# Nanobody mutations against a HigA family antidote protein

The target is the HigA family addiction module antidote protein from Chitinophagaceae.

Target sequence: MKTANDITPTHIFHPGVVLGEEIEYRKLTRRSVAKDMGISATVLSEIISGRRNITTATAIKIESALGINALFFLNMQVRYEYYKAKEQMKKTAA

Starting nanobody, numbered sequentially along the chain: QVQLVESGGGLVQVGGSLRLSCVVSGSDFDYYTIGWYRQAPGKRREMVADIIGNAFKIYAGSVKGRFTISRDNAKKTSYLQMNNVKPEDTGVYYCRLIDLDEYWGQGTQVTVSS

Predicted complex (target, then binder):
């Protein structure tokens, strides 16, 4: 089956960077968004920096706070993990 | 019933500029990724630029600094501004939209001549 997976992306990025750019685009603060999500500002900063993955629970909290369909971030998180794992496997196969 | 229609392709001289447009219909346009890909004859289709959500932009290294992707949500349109074009930029340029599903346009030809 030929799918989108046949087109290897040239860039692997953590979906938290997209969340950070969206918060800035909306002219919101991380503190206010974290409050609306019901998480600490530290946890939100870790997500944005890529130190913490977006879980299903977190994606739903983003949807509640920002109105962005939770599957948008979950699909990006899954793609990130998939391509990171594929990249690591290529390094270990050499 | 999501449809993507590219336009703005054509012949452009080396060093010149061209702007491509991709109009999207049949989507309510909440959050998605929209991007531009290109395919030269005999080559694989490759990413040129993506805009993810409203603001996060990614460029292929070969076009960074020369091409700019943008979107106009009111017009449901993505633009690819191509500046300082090179012969290797020749190919068919495809618009791609990803929300939960992936959609492609029919493509628009760009030919760079010396």
């Amino acid at each position: 089956m030929k799918t989108a997976n046949d087109i290897t992306p040239t860039h692997i990025f953590h979906p938290g960077v997209v969340l950070g750019e969206e918060i800035e685009y909306r002219k919101l603060t991380r503190r206010s968004v974290a409050k609306d999500m019901g998480i600490s500002a530290t946890v939100l900063s870790e997500i944005i920096s890529g130190r913490r993955n977006i879980t299903t629970a977190t994606a739903i909290k983003i949807e509640s706070a920002l109105g962005i369909n939770a599957l948008f971030f979950l699909n990006m998180q899954v793609r990130y993990e998939y391509y990171k794992a594929k990249e690591q496997m290529k390094k270990t196969a050499a | 019933q999501v449809q993507l229609v590219e336009s703005g392709g054509g012949l452009v001289q080396v060093g010149g500029s061209l702007r491509l447009s991709c109009v999207v219909s049949g989507s309510d346009f909440d959050y998605y990724t929209i991007g531009w890909y290109r395919q030269a004859p005999g080559k694989r289709r490759e990413m040129v630029a993506d805009i993810i959500g409203n603001a996060f932009k990614i460029y292929a290294g070969s076009v960074k600094g020369r091409f700019t992707i943008s979107r106009d949500n009111a017009k449901k349109t993505s633009y690819l501004q191509m500046n300082n074009v090179k012969p290797e930029d020749t190919g068919v340029y495809y618009c791609r939209l990803i929300d939960l599903d992936e959609y492609w346009g029919q493509g628009t030809q760009v030919t760079v001549s010396s």

All structures and binding effects here are computed, and none is an experimental observation.

## L100I

The first candidate changes binder L100, a CDR3 residue resting against target L71, to isoleucine. The predicted binding call is no change, so the starting design remains the template, the best design so far.

I100 only grazes target L71 and N75. Close packing here may add little.

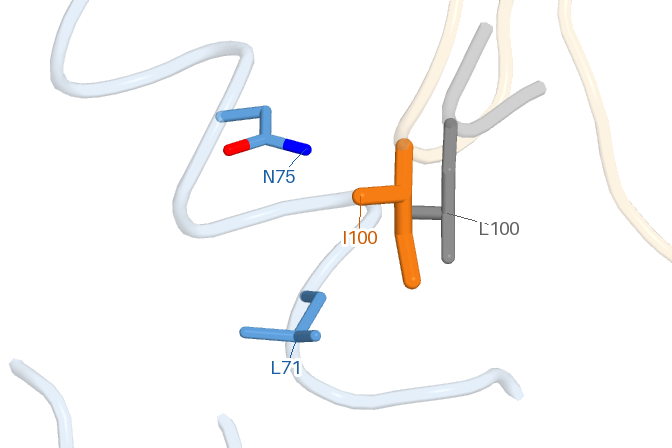
L100I beside target L71 and N75, with the old side chain gray, the new one orange and target residues blue. Each close-up shows one of several predicted models, with close polar atoms joined by dashes; the description keeps to bonds found in a majority of the models.

## A55Q and F56M

In the binder's CDR2, A55 sits against target E21 and Y25, while F56 covers target F13, V17, V18 and E21. When both mutations are applied, binding should stay about the same, and the template stands.

Q55 adds hydrogen bonds to target E21, including its backbone, and M56 keeps the ring's partners. Binder F29 also reaches target N69. Methionine seems an adequate hydrophobic substitute, though opposing effects could cancel.

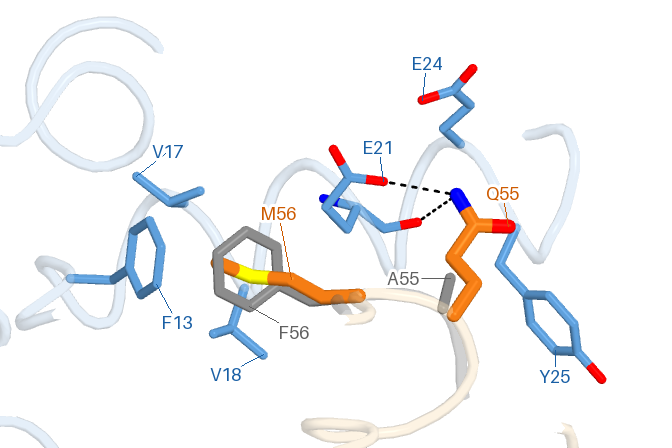
A55Q and F56M with target F13, V17, V18, E21, E24 and Y25.

## E102R

This mutation reverses the charge of binder E102, a CDR3 residue with no stable target contact. Its predicted influence on binding is neutral, and it is not kept.

R102 finds no partner either. Elsewhere, binder Y31 loses its hydrogen bond to target E22, and binder R96 no longer sits near the similarly charged target R79.

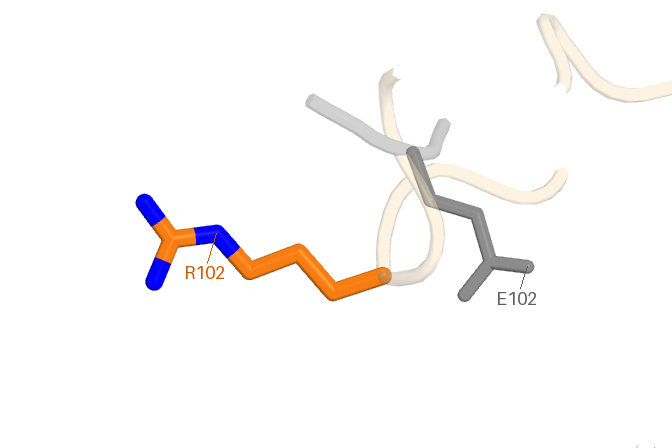
E102R with the old binder laid onto the new pose and no target residue close enough to draw.

## D30E and Y59P

Neither binder D30 (CDR1) nor Y59 (CDR2) touches the target consistently. The pair of mutations is expected to leave the complex about as strong as before, so the template stays.

Both replacements remain outside the interface, which probably explains why even proline is tolerated.

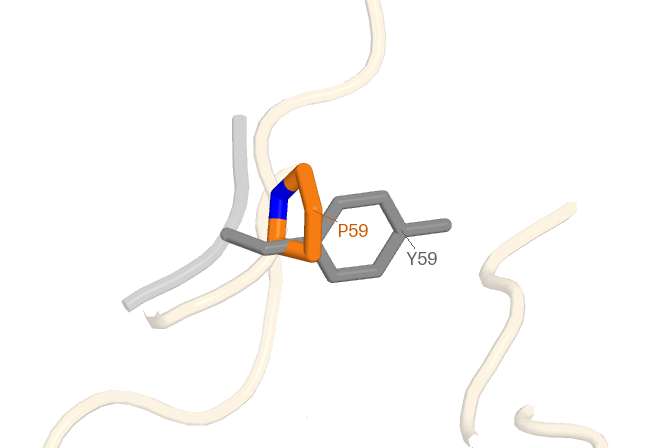
Y59P, with no target residue near enough to show.

## T33E

Binder T33, in CDR1, just brushes target F72. With T33E applied, binding is presumably maintained, and the threonine stays.

E33 makes the same marginal contact, with no evident partner for its charge.

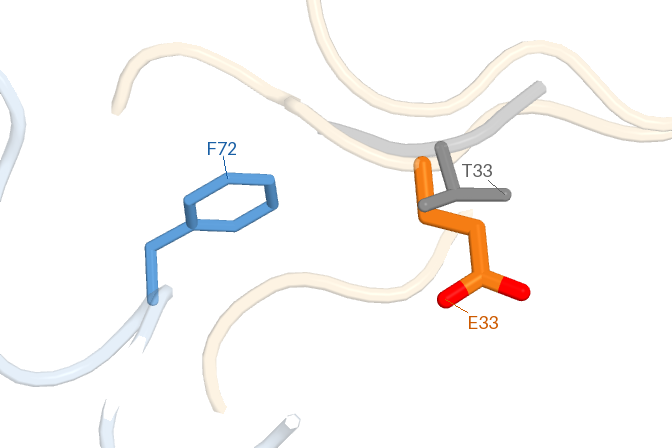
T33E next to target F72.

## F29Y

This candidate adds a hydroxyl to binder F29, a CDR1 residue without a lasting target contact. The predicted call is a gain, and F29Y enters the template.

Y29 lies against target loop residue N69 and hydrogen-bonds to its backbone. Binder I52 also picks up target F72, while the bond from binder Y31 to target E22 and the close approach of binder R96 to target R79 disappear. Tyrosine may suit this polar loop, but with several contacts changing, the new hydrogen bond need not be the cause.

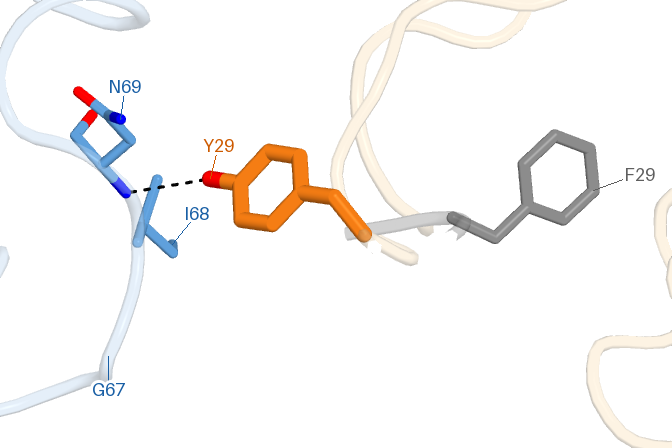
F29Y alongside target G67, I68 and N69.

## Y59N

In the new template, binder Y59 lightly touches target H11. With asparagine there, modelled binding holds steady, so the mutation is dropped.

N59 grazes the same histidine, suggesting a peripheral position that needs no ring.

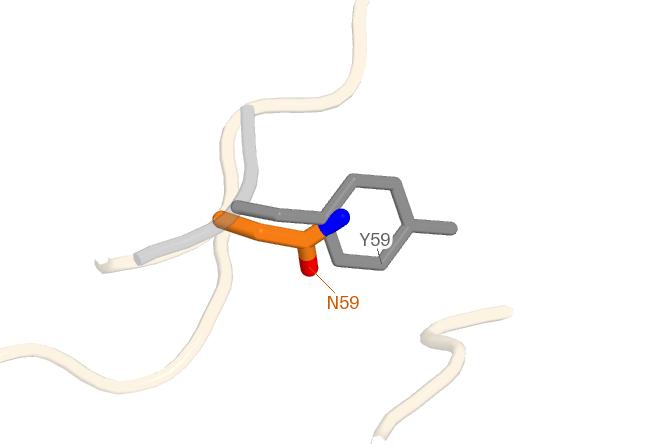
Y59N, with no target residue within drawing range.

## N54D and I98M

Binder N54, in CDR2, hydrogen-bonds to target E22 through both side chain and backbone, and lies against E22 and Y25. Binder I98, in CDR3, skims target F72. Together, the mutations have a neutral predicted influence, and neither is kept.

D54 retains the backbone bond and the packing, but trades the side-chain bond for a negative charge near target E22. M98 still only skims F72. Binder I52 gains target M76, and binder A55 loses target E21. The expected repulsion is either mild or offset.

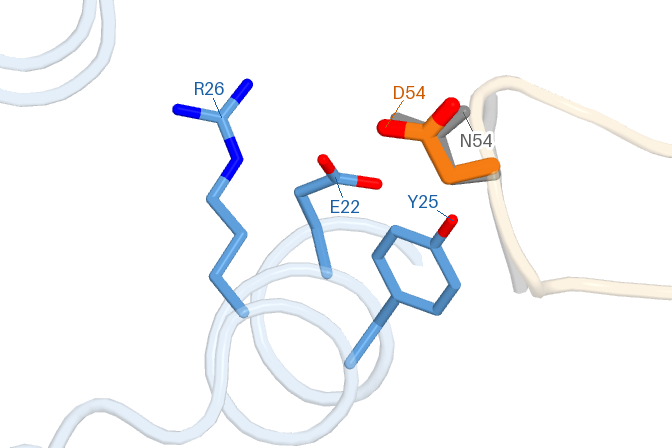
N54D with target E22, Y25 and R26.

## Y32S

Binder Y32, in CDR1, has only a glancing contact with target F72. Y32S is expected to weaken the complex and is discarded.

S32 touches F72 just as lightly, but other positions change. Binder Y29 loses its bond to target N69, binder Y31 and N54 stop packing against target E22, and Y31 bonds to target R26. The tyrosine ring may help by supporting the shape of CDR1.

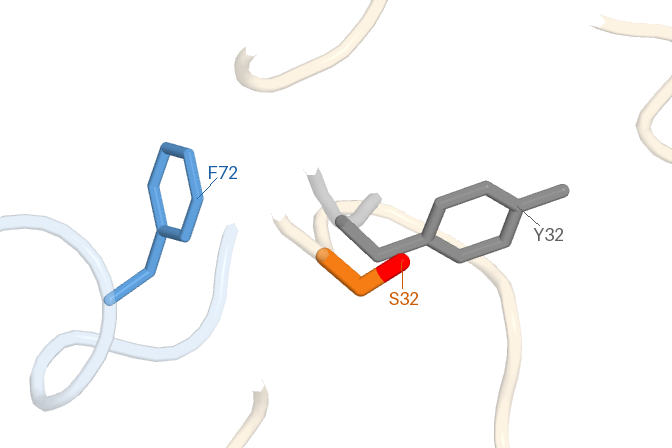
Y32S near target F72.

## Y29L

This candidate puts leucine in place of binder Y29, which packs against target N69 and bonds to its backbone. Binding is presumably maintained, and the template keeps Y29.

L29 has no steady target contact, so the hydrogen bond looks dispensable. The contacts do not explain why both leucine and tyrosine fare better than the original phenylalanine.

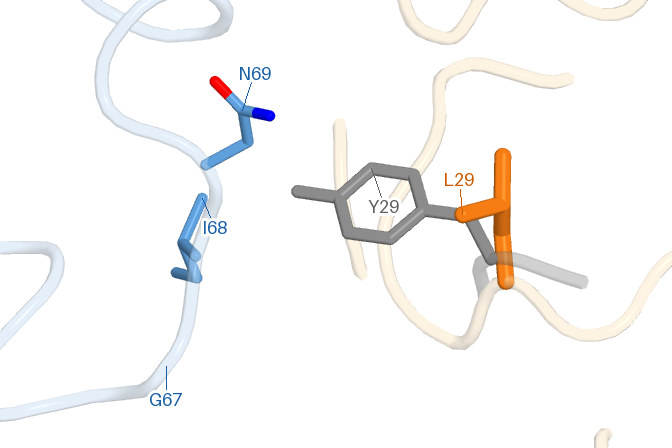
Y29L with target G67, I68 and N69.

## N54M

Methionine replaces binder N54, the residue hydrogen-bonded to target E22 and nestled against Y25. The computed call is a loss, so N54 stays.

M54 still packs against both residues but forms no hydrogen bond. Binder Y29 also loses its bond to target N69, although binder Y31 regains one to E22. Since aspartate is tolerated alongside I98M, the site may prefer a compact polar residue that preserves the backbone bond.

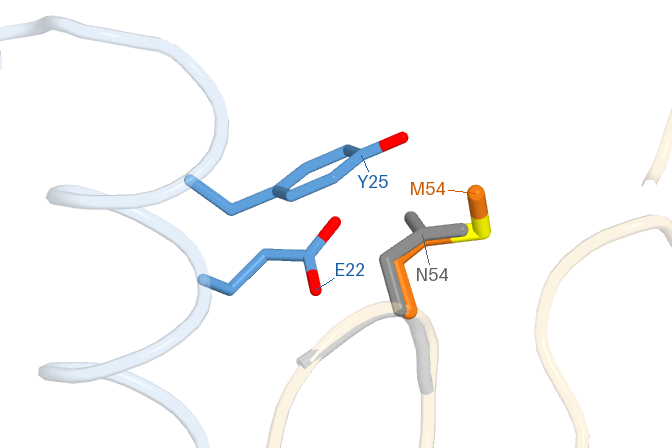
N54M against target E22 and Y25.

## I52L and D99L

Binder I52, in CDR2, contacts target F13, V18 and F72, while binder D99, in CDR3, barely reaches F72. When both become leucine, binding should strengthen, and the pair joins the template.

The pose shifts. L52 keeps only target V18, whereas L99 packs against F72 and forms a backbone hydrogen bond to target N75. Binder Y31 bonds to target E22 again, binder Y29 gives up its bond to target N69, and binder R96 returns close to target R79. Replacing a charge with a hydrophobic side chain beside F72 is plausibly helpful, but neither mutation is tested alone.

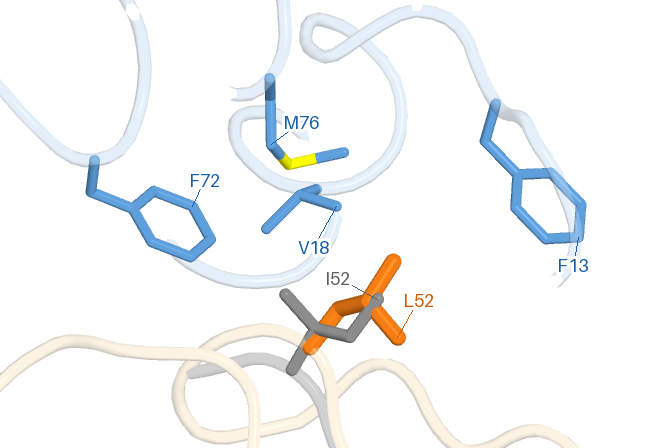
I52L among target F13, V18, F72 and M76.

## Y32R

This mutation brings a long, positive side chain to binder Y32, still at the fringe of target F72. It strongly disfavors binding in the prediction and is rejected.

R32 hardly touches F72, and the pose moves. Binder Y29 leaves target N69, and binder Y31 loses its packing on F72 while switching its hydrogen bond from target E22 to R26. As with serine, removing the ring seems to unsettle the neighboring CDR1 contacts.

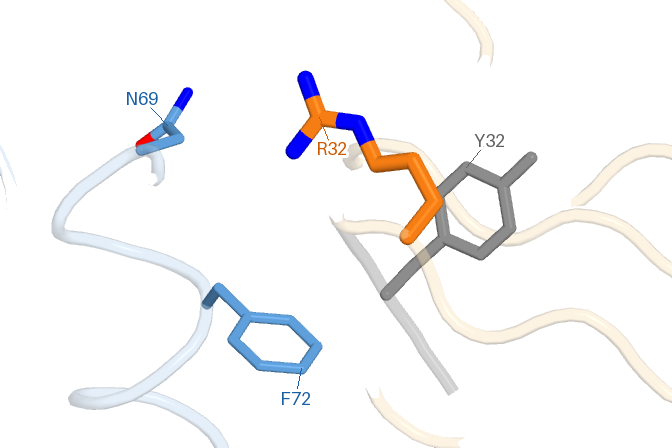
Y32R near target N69 and F72.

## Y29W

Binder Y29 now rests against target N69 without a hydrogen bond. Note that tryptophan here is expected to weaken the complex, so the tyrosine remains.

W29 makes no consistent contact. Leucine loses contact at no apparent cost in the earlier template, so the problem may be tryptophan's bulk.

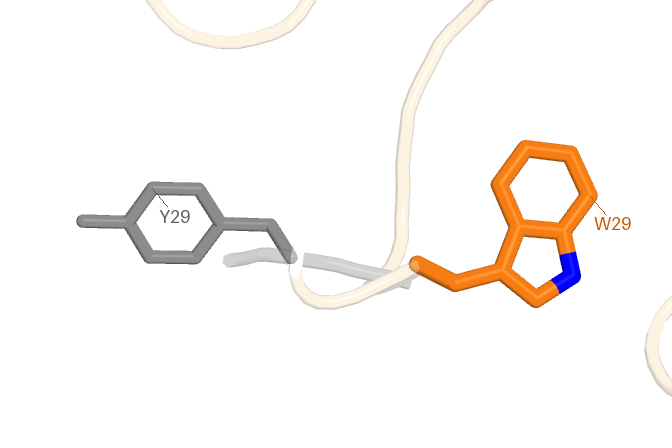
Y29W with the old binder superimposed on the new pose and no target residue close enough to draw.

## F56R

Arginine replaces binder F56, which spans target F13, V17, V18 and E21. Binding is presumably much reduced, and the template is unchanged.

No reliable pose emerges, so new contacts cannot be assigned. Burying a charge on this mostly hydrophobic patch is probably costly, even with target E21 nearby.

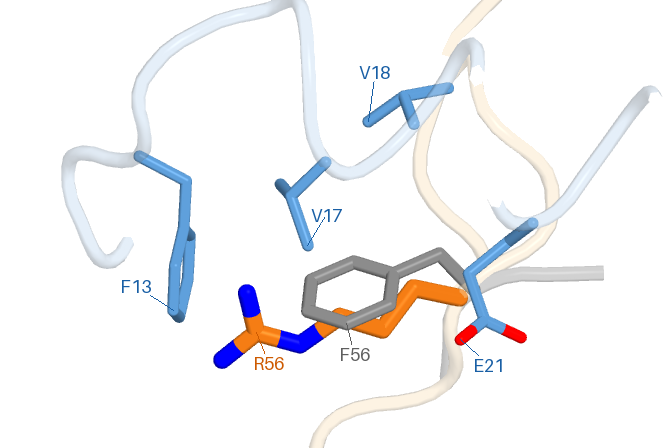
F56R laid onto the earlier design's pose, with target F13, V17, V18 and E21.

## I58V

This candidate shortens binder I58, a CDR2 residue touching target H11 and F13. The predicted call is a gain, and V58 is carried forward.

Valine keeps F13 and lets go of H11. A smaller side chain may fit more comfortably, though the contacts alone do not explain the improvement.

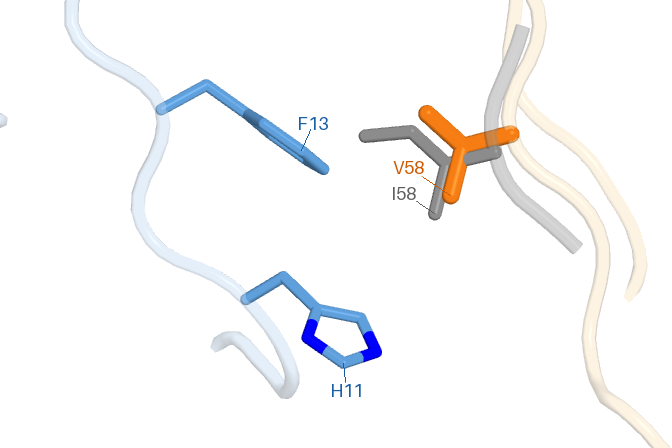
I58V beside target H11 and F13.

## F56L

Leucine replaces binder F56 over target F13, V17, V18 and E21. Binding should remain about the same, so the template keeps phenylalanine.

L56 holds F13 and E21 but loses both valines. Taken with methionine and arginine, this suggests that hydrophobicity matters more than aromaticity here.

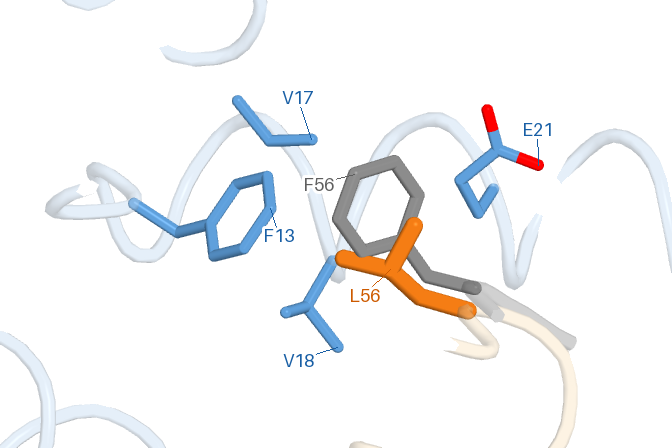
F56L with target F13, V17, V18 and E21.

## What the target wants

The best design carries F29Y, I52L, I58V and D99L. Its predicted binding is far better than the starting nanobody's, and its interface is modelled with confidence.

Final sequence: QVQLVESGGGLVQVGGSLRLSCVVSGSDYDYYTIGWYRQAPGKRREMVADILGNAFKVYAGSVKGRFTISRDNAKKTSYLQMNNVKPEDTGVYYCRLILLDEYWGQGTQVTVSS

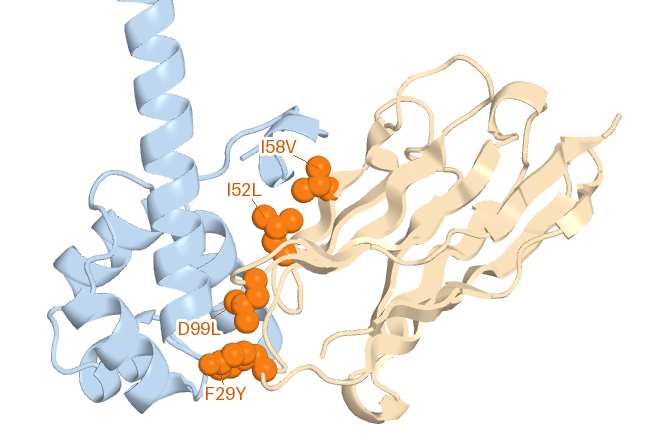
The final complex, with the target pale blue, the binder pale orange and mutated side chains as orange spheres.

The predictions favor hydrophobic coverage of two target regions. Around target F13, V17 and V18, the binder uses F56, V58 and L52, which also reaches target M76. Position 56 tolerates leucine, or methionine alongside A55Q, and position 58 prefers valine to isoleucine. At target L71 and F72, the binder uses L100 and L99, with L99 supported only in combination with L52.

The acidic helix face appears to want polar partners. Binder N54 and Y31 hydrogen-bond to target E22, while binder A55 lies against target E21 and Y25. In CDR1, the predictions favor keeping Y32, probably for structural support, and Y29, which finally packs against target N69 and L71, although leucine does about as well in an earlier template.

The substitutions to avoid, by these predictions, are arginine at binder position 56, arginine or serine at 32, methionine at 54 and tryptophan at 29. The changes tried at peripheral binder positions 30, 33, 59 and 102 offer no expected benefit.